The target was a bacterial protein containing an S-adenosylmethionine-dependent methyltransferase domain, and the sequence used may cover only one domain of it. The binding site comprised a largely hydrophobic strand near its N-terminus, the neighbouring strands and the surrounding loops. All structures and binding effects described here were computed, and none was measured.

Target sequence: MPEFDIIVLDPPSLAVRRGDVKASAGGYKFLNLHALRALKPAGLLLTFCCSQHLSLDLFQKIIFGAAVDSGRKVQLLKRVGHPLDHPVSLHHPEGEYLKGLLLNVLE

Starting minibinder, 77 residues: QRKDYTVALVVPDDDDDDDGFRIFIIRFENEEALARFFADLLKYDVGKIVNAFERILKPIRRDARIEPVAKIRIAVR

Backbone model:
């Protein structure tokens, strides 16, 4: 049953020895799916990815898949961090590896 | 009647180098306290949230109840 107004999800790096990026994507999808299901209507999910091997675009696609699977109406409010598709930003490693999305569960 | 405003904070378990995480449940007495917490959270550098979490917790202990609920290990293939 949904019982949280806000979930902040900052899991450890989901690096996997066998699955590389694909297995990491599954882990992020699983965690975010359950977070979305646990949020009250109007709830907020702030979700992070620390993997340098996942672009912000890919992370957002993973989260979108979780939102679809959750059956909830989900709105992306804000992107946090620098996307990997900005090559100049790749020379600033501390800001380049943290990717975050702020989501609102409408219903 | 007063509404409880509840936050689940899921962060890496920095005392363990495994793929584990900790869950904190933070209950705020009112919407304004929750809004201040969330606004402060969004101002932090987007470095590891664990470091931001400790900085955020110090000021809110006076306005909220914080319960560490679980340590969890992620089963990843």
């Amino acid at each position: 049953m949904p019982e949280f107004d806000i979930i902040v999800l900052d899991p450890p790096s989901l690096a996997v020895r066998r699955g590389d990026v694909k297995a990491s994507a599954g882990g992020y999808k699983f965690l975010n799916l359950h977070a979305l299901r646990a949020l009250k209507p109007a709830g907020l999910l702030l979700t992070f990815c620390c993997s340098q091997h996942l672009s912000l675009d890919l992370f957002q696609k993973i989260i979108f898949g979780a939102a679809v699977d959750s059956g909830r109406k989900v709105q992306l409010l804000k992107r946090v961090g620098h996307p990997l598709d900005h090559p100049v930003s790749l020379h600033h490693p501390e800001g380049e590896y943290l990717k975050g999305l702020l989501l609102n569960v409408l219903e | 009647q007063r509404k409880d405003y509840t936050v689940a904070l899921v962060v890496p378990d920095d005392d363990d180098d495994d793929d584990g995480f900790r869950i904190f449940i933070i209950r705020f007495e009112n919407e304004e306290a929750l809004a201040r917490f969330f606004a402060d959270l969004l101002k932090y550098d987007v470095g590891k949230i664990v470091n931001a979490f400790e900085r955020i917790l110090k000021p809110i202990r006076r306005d909220a109840r914080i319960e560490p609920v679980a340590k969890i290990r992620i089963a990843v293939r």

In the starting model, the binder's first strand paired with the target's, with backbone hydrogen bonds running from binder Thr6, Ala8 and Val10 to target Asp5, Ile6, Val8 and Asp10. From the binder's first helix, Leu34, Phe38, Leu41 and Leu42 covered a nonpolar patch formed by target Ile6, Val8, Leu44, Leu46 and Leu102. All substitutions were in the binder. Each mutant was compared with the parent sequence, meaning the best design at that point.

Combining A8I and V10L made predicted binding far weaker. Binder Ala8 had rested against target Phe4, and binder Val10 against target Leu9, but the mutant could not be placed reliably on the target. The larger side chains may have disturbed strand pairing, although their effects were not separated.

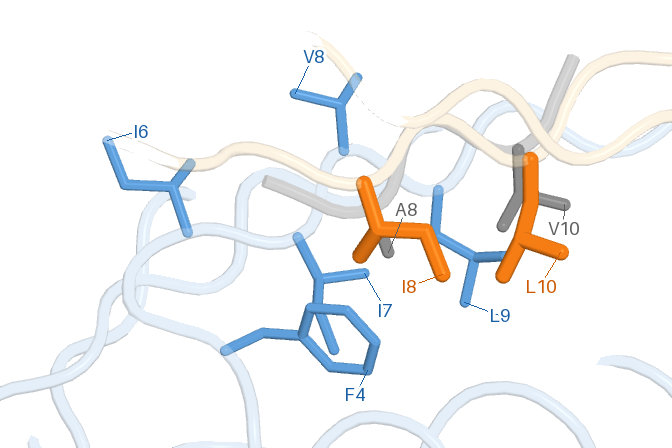
A8I and V10L beside target Phe4, Ile7 and Leu9, with old side chains gray, new ones orange and target residues blue. Dashes in these pictures mark polar contacts in a single prediction; the text goes by what most predictions agree on, which may be fewer bonds.

The mutant carrying T6R and A52V was superior by the score and became the parent sequence. Binder Arg6 kept threonine's contact with target Phe4 and its backbone bonds, while position 52, in the second helix, had no lasting target contact before or after. Binder Tyr5 and Val46 gained contacts with target Asp5 and Phe48, respectively. Arginine may suit the target's acidic N-terminus, but neither substitution could be credited alone.

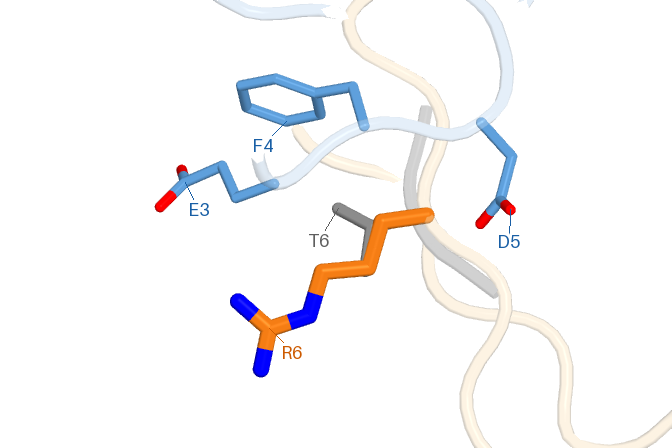
T6R beside target Glu3, Phe4 and Asp5.

Together, R6K, A8G and L9F were predicted to diminish binding greatly. All lay in the pairing strand, where binder Ala8 had met target Phe4 and Ile7, and binder Leu9 had met target Val8. No dependable binding geometry emerged. Glycine's flexibility and lack of a side chain, or phenylalanine's bulk, could have been responsible.

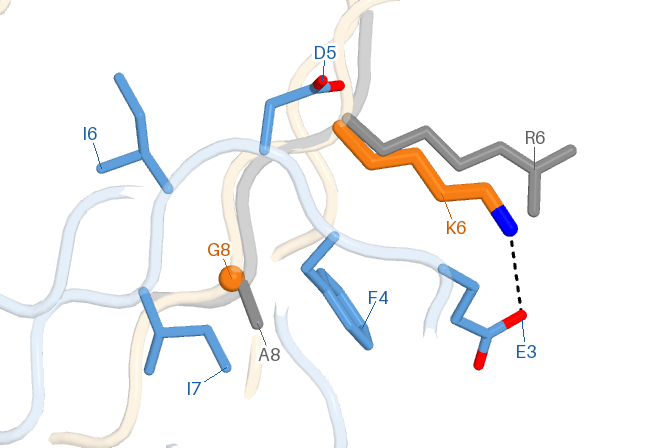
R6K and A8G alongside target Glu3 through Ile7.

With A8L alone, predicted binding was stronger, and the substitution was carried forward. Like alanine, binder Leu8 lay against target Phe4 and Ile7 and formed backbone bonds with target Ile6 and Val8. Because the partners were unchanged, the gain probably came from filling the same hydrophobic space more fully.

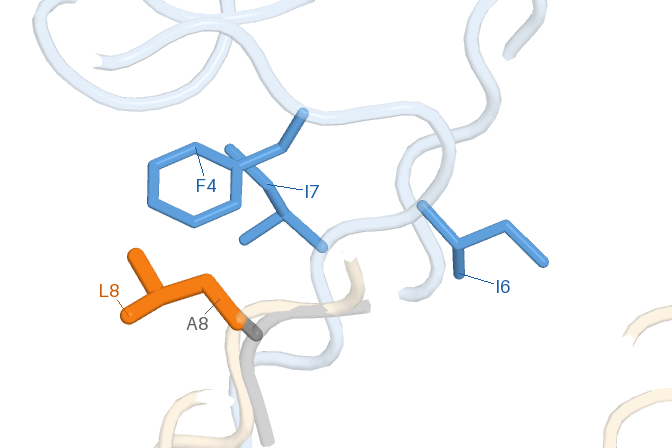
A8L with target Phe4, Ile6 and Ile7.

D19N, L34M and A75P were jointly predicted to boost binding, and all entered the parent sequence. Binder Met34 retained leucine's contact with target Ile6 and also reached target Asp5, which binder Tyr5 ceased to contact. Loop residue 19 exchanged a faint contact with target Pro12 for one with Arg17, and residue 75 still had no persistent partner. Methionine's longer, flexible chain may have helped, but it was not tested separately.

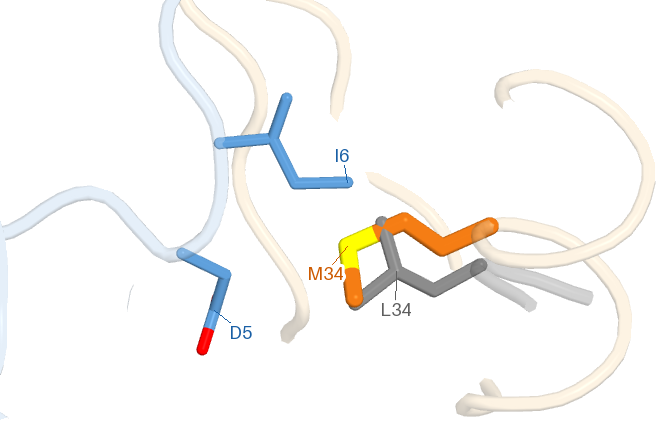
L34M next to target Asp5 and Ile6.

A mutant with R2P, N19D and G47E was far inferior by the score. Proline removed the salt bridge from binder Arg2 to target Asp5, along with a possible repulsion from target Lys40. Binder Gly47 had brushed target Asp10, Cys50 and Leu98, whereas glutamate brushed His86 and Leu98; binder residue 19 remained peripheral. The lost ion pair and the replacement of a flexible loop glycine were both plausible causes.

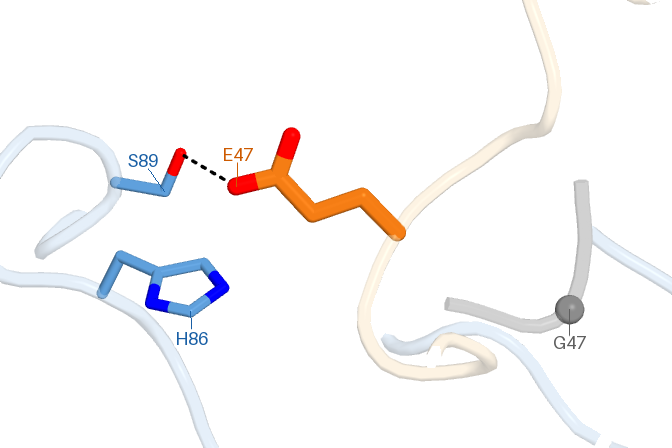
G47E near target His86 and Ser89, with the old binder laid onto the new pose.

V10I, D45A and I49L left predicted binding about the same, so the parent sequence stood. Binder Ile10 preserved the strand bonds and the contact with target Leu9, and binder Leu49 engaged target Asp10 as isoleucine had, backbone bond included. Residue 45 moved from target Pro83 to Phe48. The conservative hydrophobic exchanges appeared to be tolerated.

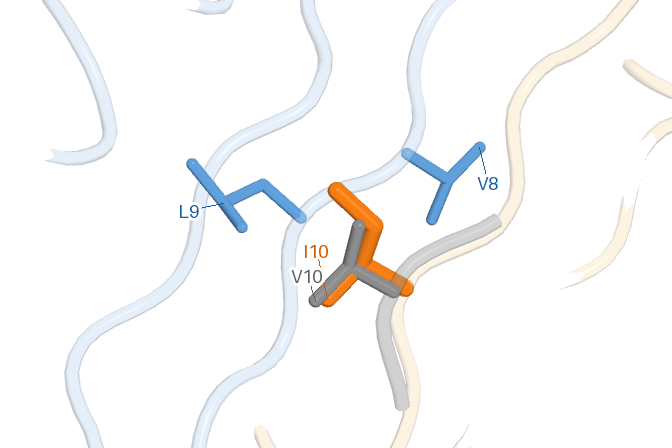
V10I beside target Val8 and Leu9.

The pair I74V and R77Q was roughly equivalent to the parent sequence by the score and was not retained. Binder Ile74 had grazed target Pro12 and Leu14, and valine grazed only Leu14. Residue 77 stayed at the fringe of target Arg17, perhaps too loosely for removal of the like charge to matter.

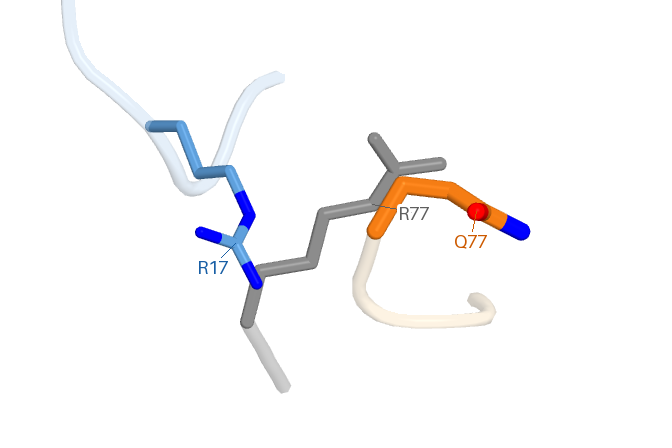
R77Q near target Arg17, with the old binder laid onto the new pose.

On introducing V7L, V10I and E67D, predicted binding became weaker. Binder residues 7 and 10 still met target Ile6 and Leu9, respectively, and residue 67 in the third strand remained outside the interface. Binder Phe38 even gained a contact with target Val8, so the contacts did not explain the decline.

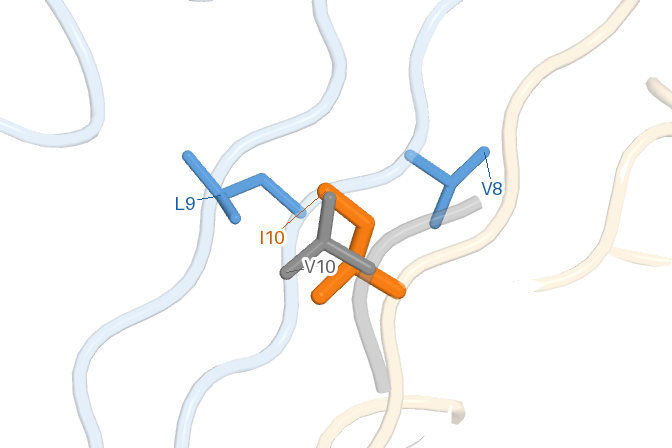
V10I with target Val8 and Leu9.

L8K with L42Y was predicted to diminish binding sharply. Binder Lys8 kept the backbone bonds but placed a charged side chain against nonpolar target Phe4 and Ile7. Binder Tyr42 gave up leucine's contact with target Leu46 for a hydrogen bond to target Lys78, and binder Asp45 lost target Pro83. Either substitution could have spoiled the hydrophobic fit.

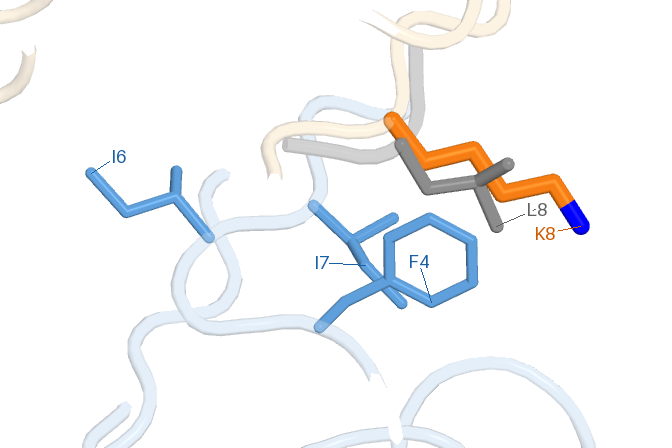
L8K beside target Phe4, Ile6 and Ile7.

The D4R and D16A mutant was inferior by the score. Residue 4 only skimmed target Asp5 and Lys40 in either form, and residue 16 had no regular partner. However, binder Arg2 lost its salt bridge to target Asp5 and its proximity to Lys40, while binder Asp45 lost target Pro83. The charge reversal may have repositioned the binder's N-terminus.

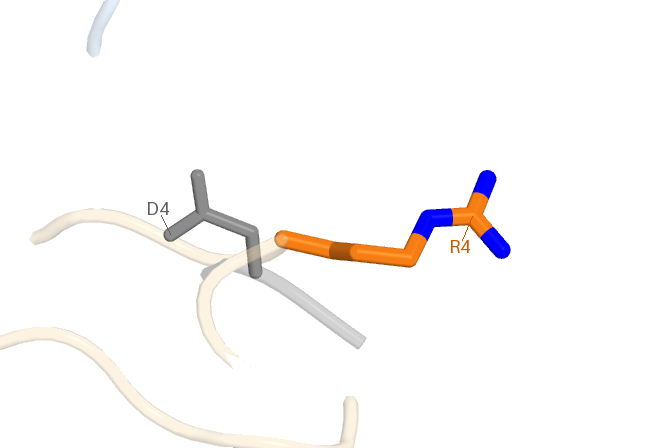
D4R, with no target residue close enough to be drawn.

D45A by itself had little effect on predicted binding and was not adopted. The loop lost its contact with target Pro83, and alanine lay only lightly against target Phe48. This suggested that the Pro83 contact contributed little.

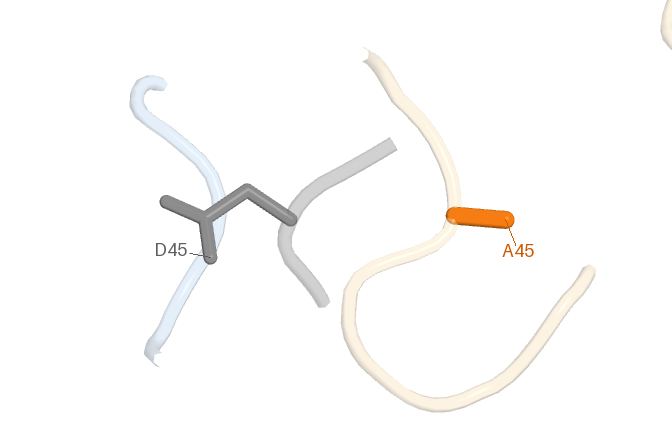
D45A, with the old binder laid onto the new pose and no target residue near enough to draw.

Pairing V7L with V10I gave weaker predicted binding. Both strand positions kept their partners, and binder Phe38 again reached target Val8. The earlier decline therefore did not require E67D, although the contacts still offered no cause.

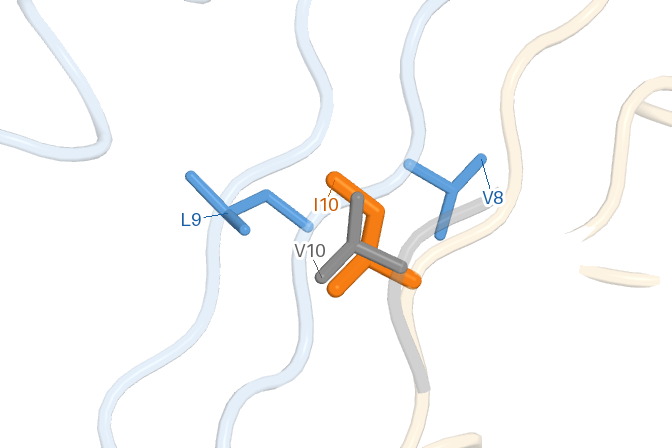
V10I next to target Val8 and Leu9.

V10I and F37M together were about level with the parent sequence by the score, and neither was kept. Binder Ile10 reproduced valine's contacts, and helix position 37 did not consistently meet the target with either side chain. Elsewhere, binder Ile49 gained target Phe48 and binder Asp45 lost target Pro83, with no evident net effect.

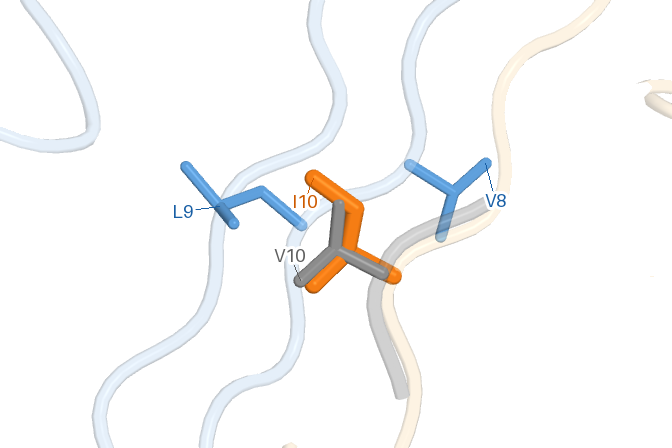
V10I alongside target Val8 and Leu9.

When V10I accompanied D45A, predicted binding was essentially unchanged, and the parent sequence was retained. Binder Ile10 lay against target Leu9, and binder Ala45 against target Phe48 instead of Pro83. Since D45A alone had been neutral, isoleucine appeared to be an even substitute for valine at position 10, perhaps because both are β-branched and favor strands.

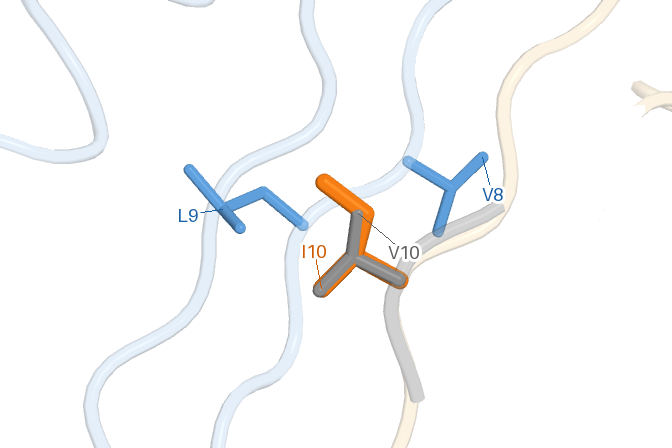
V10I near target Val8 and Leu9.

D18S combined with K48D made predicted binding weaker. In the binder's loops, Asp18 had lightly contacted target Pro12 and Ser13, and binder Lys48 had skirted target Asp10; neither replacement held a lasting target contact. Exchanging a positive charge for a negative one near that target aspartate may have been unfavorable, but the substitutions were not separated.

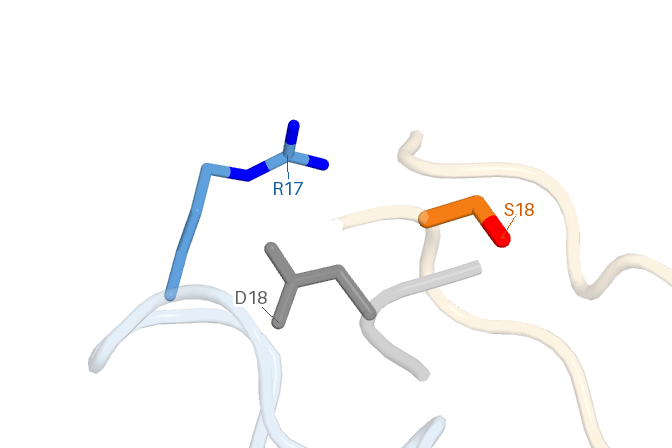
D18S with target Arg17.

V7L alone was predicted to diminish binding, and the parent sequence retained valine. Binder Leu7 contacted target Ile6 just as valine had, so the contacts did not reveal why. Valine's compact shape or greater strand preference may have suited this position in the pairing strand better. The substitution could account for the declines in both earlier mutants that contained it.

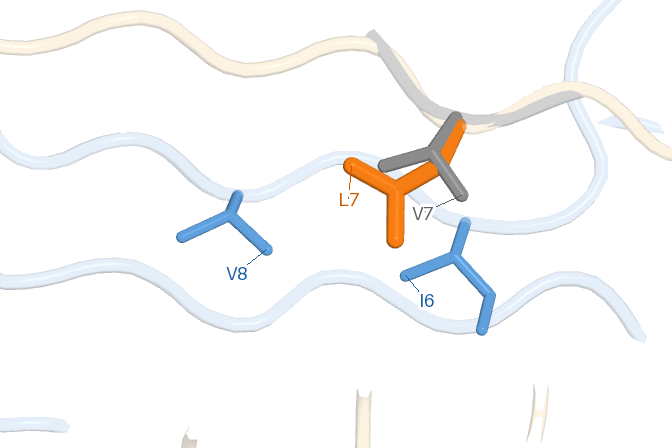
V7L beside target Ile6 and Val8.

The best design carried T6R, A8L, D19N, L34M, A52V and A75P. It was far superior to the starting design by the score, and its interface was predicted with confidence.

Final sequence: QRKDYRVLLVVPDDDDDDNGFRIFIIRFENEEAMARFFADLLKYDVGKIVNVFERILKPIRRDARIEPVAKIRIPVR

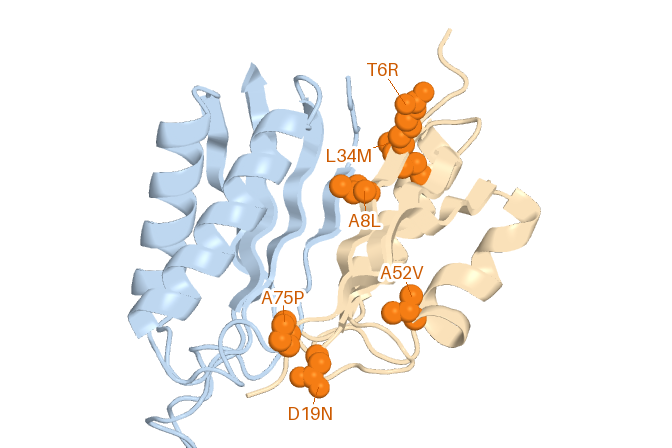
The whole final complex, with the target pale blue, the binder pale orange and side chains that differ from the start as orange spheres.

The predictions favored a binder strand, residues 6 to 10, paired through its backbone with target Asp5 to Asp10. Leucine at binder position 8, against target Phe4 and Ile7, was the only improvement isolated to one substitution. Valine was preferred to leucine at position 7, and valine or isoleucine served at position 10. Beside the strand, the favored design covered the target's nonpolar patch with binder Met34, Phe38, Leu41 and Leu42, placed binder Arg2 and Arg6 by the target's acidic N-terminus, and bonded the backbone of binder Ile49 to target Asp10. Binder positions 37, 45, 74 and 77 tolerated the changes tried. On the evidence of combined substitutions only, the predictions argued against glycine, isoleucine or lysine at position 8, aromatic replacements for binder Leu9 or Leu42, acidic residues at positions 47 and 48, and changes that broke the salt bridge to target Asp5.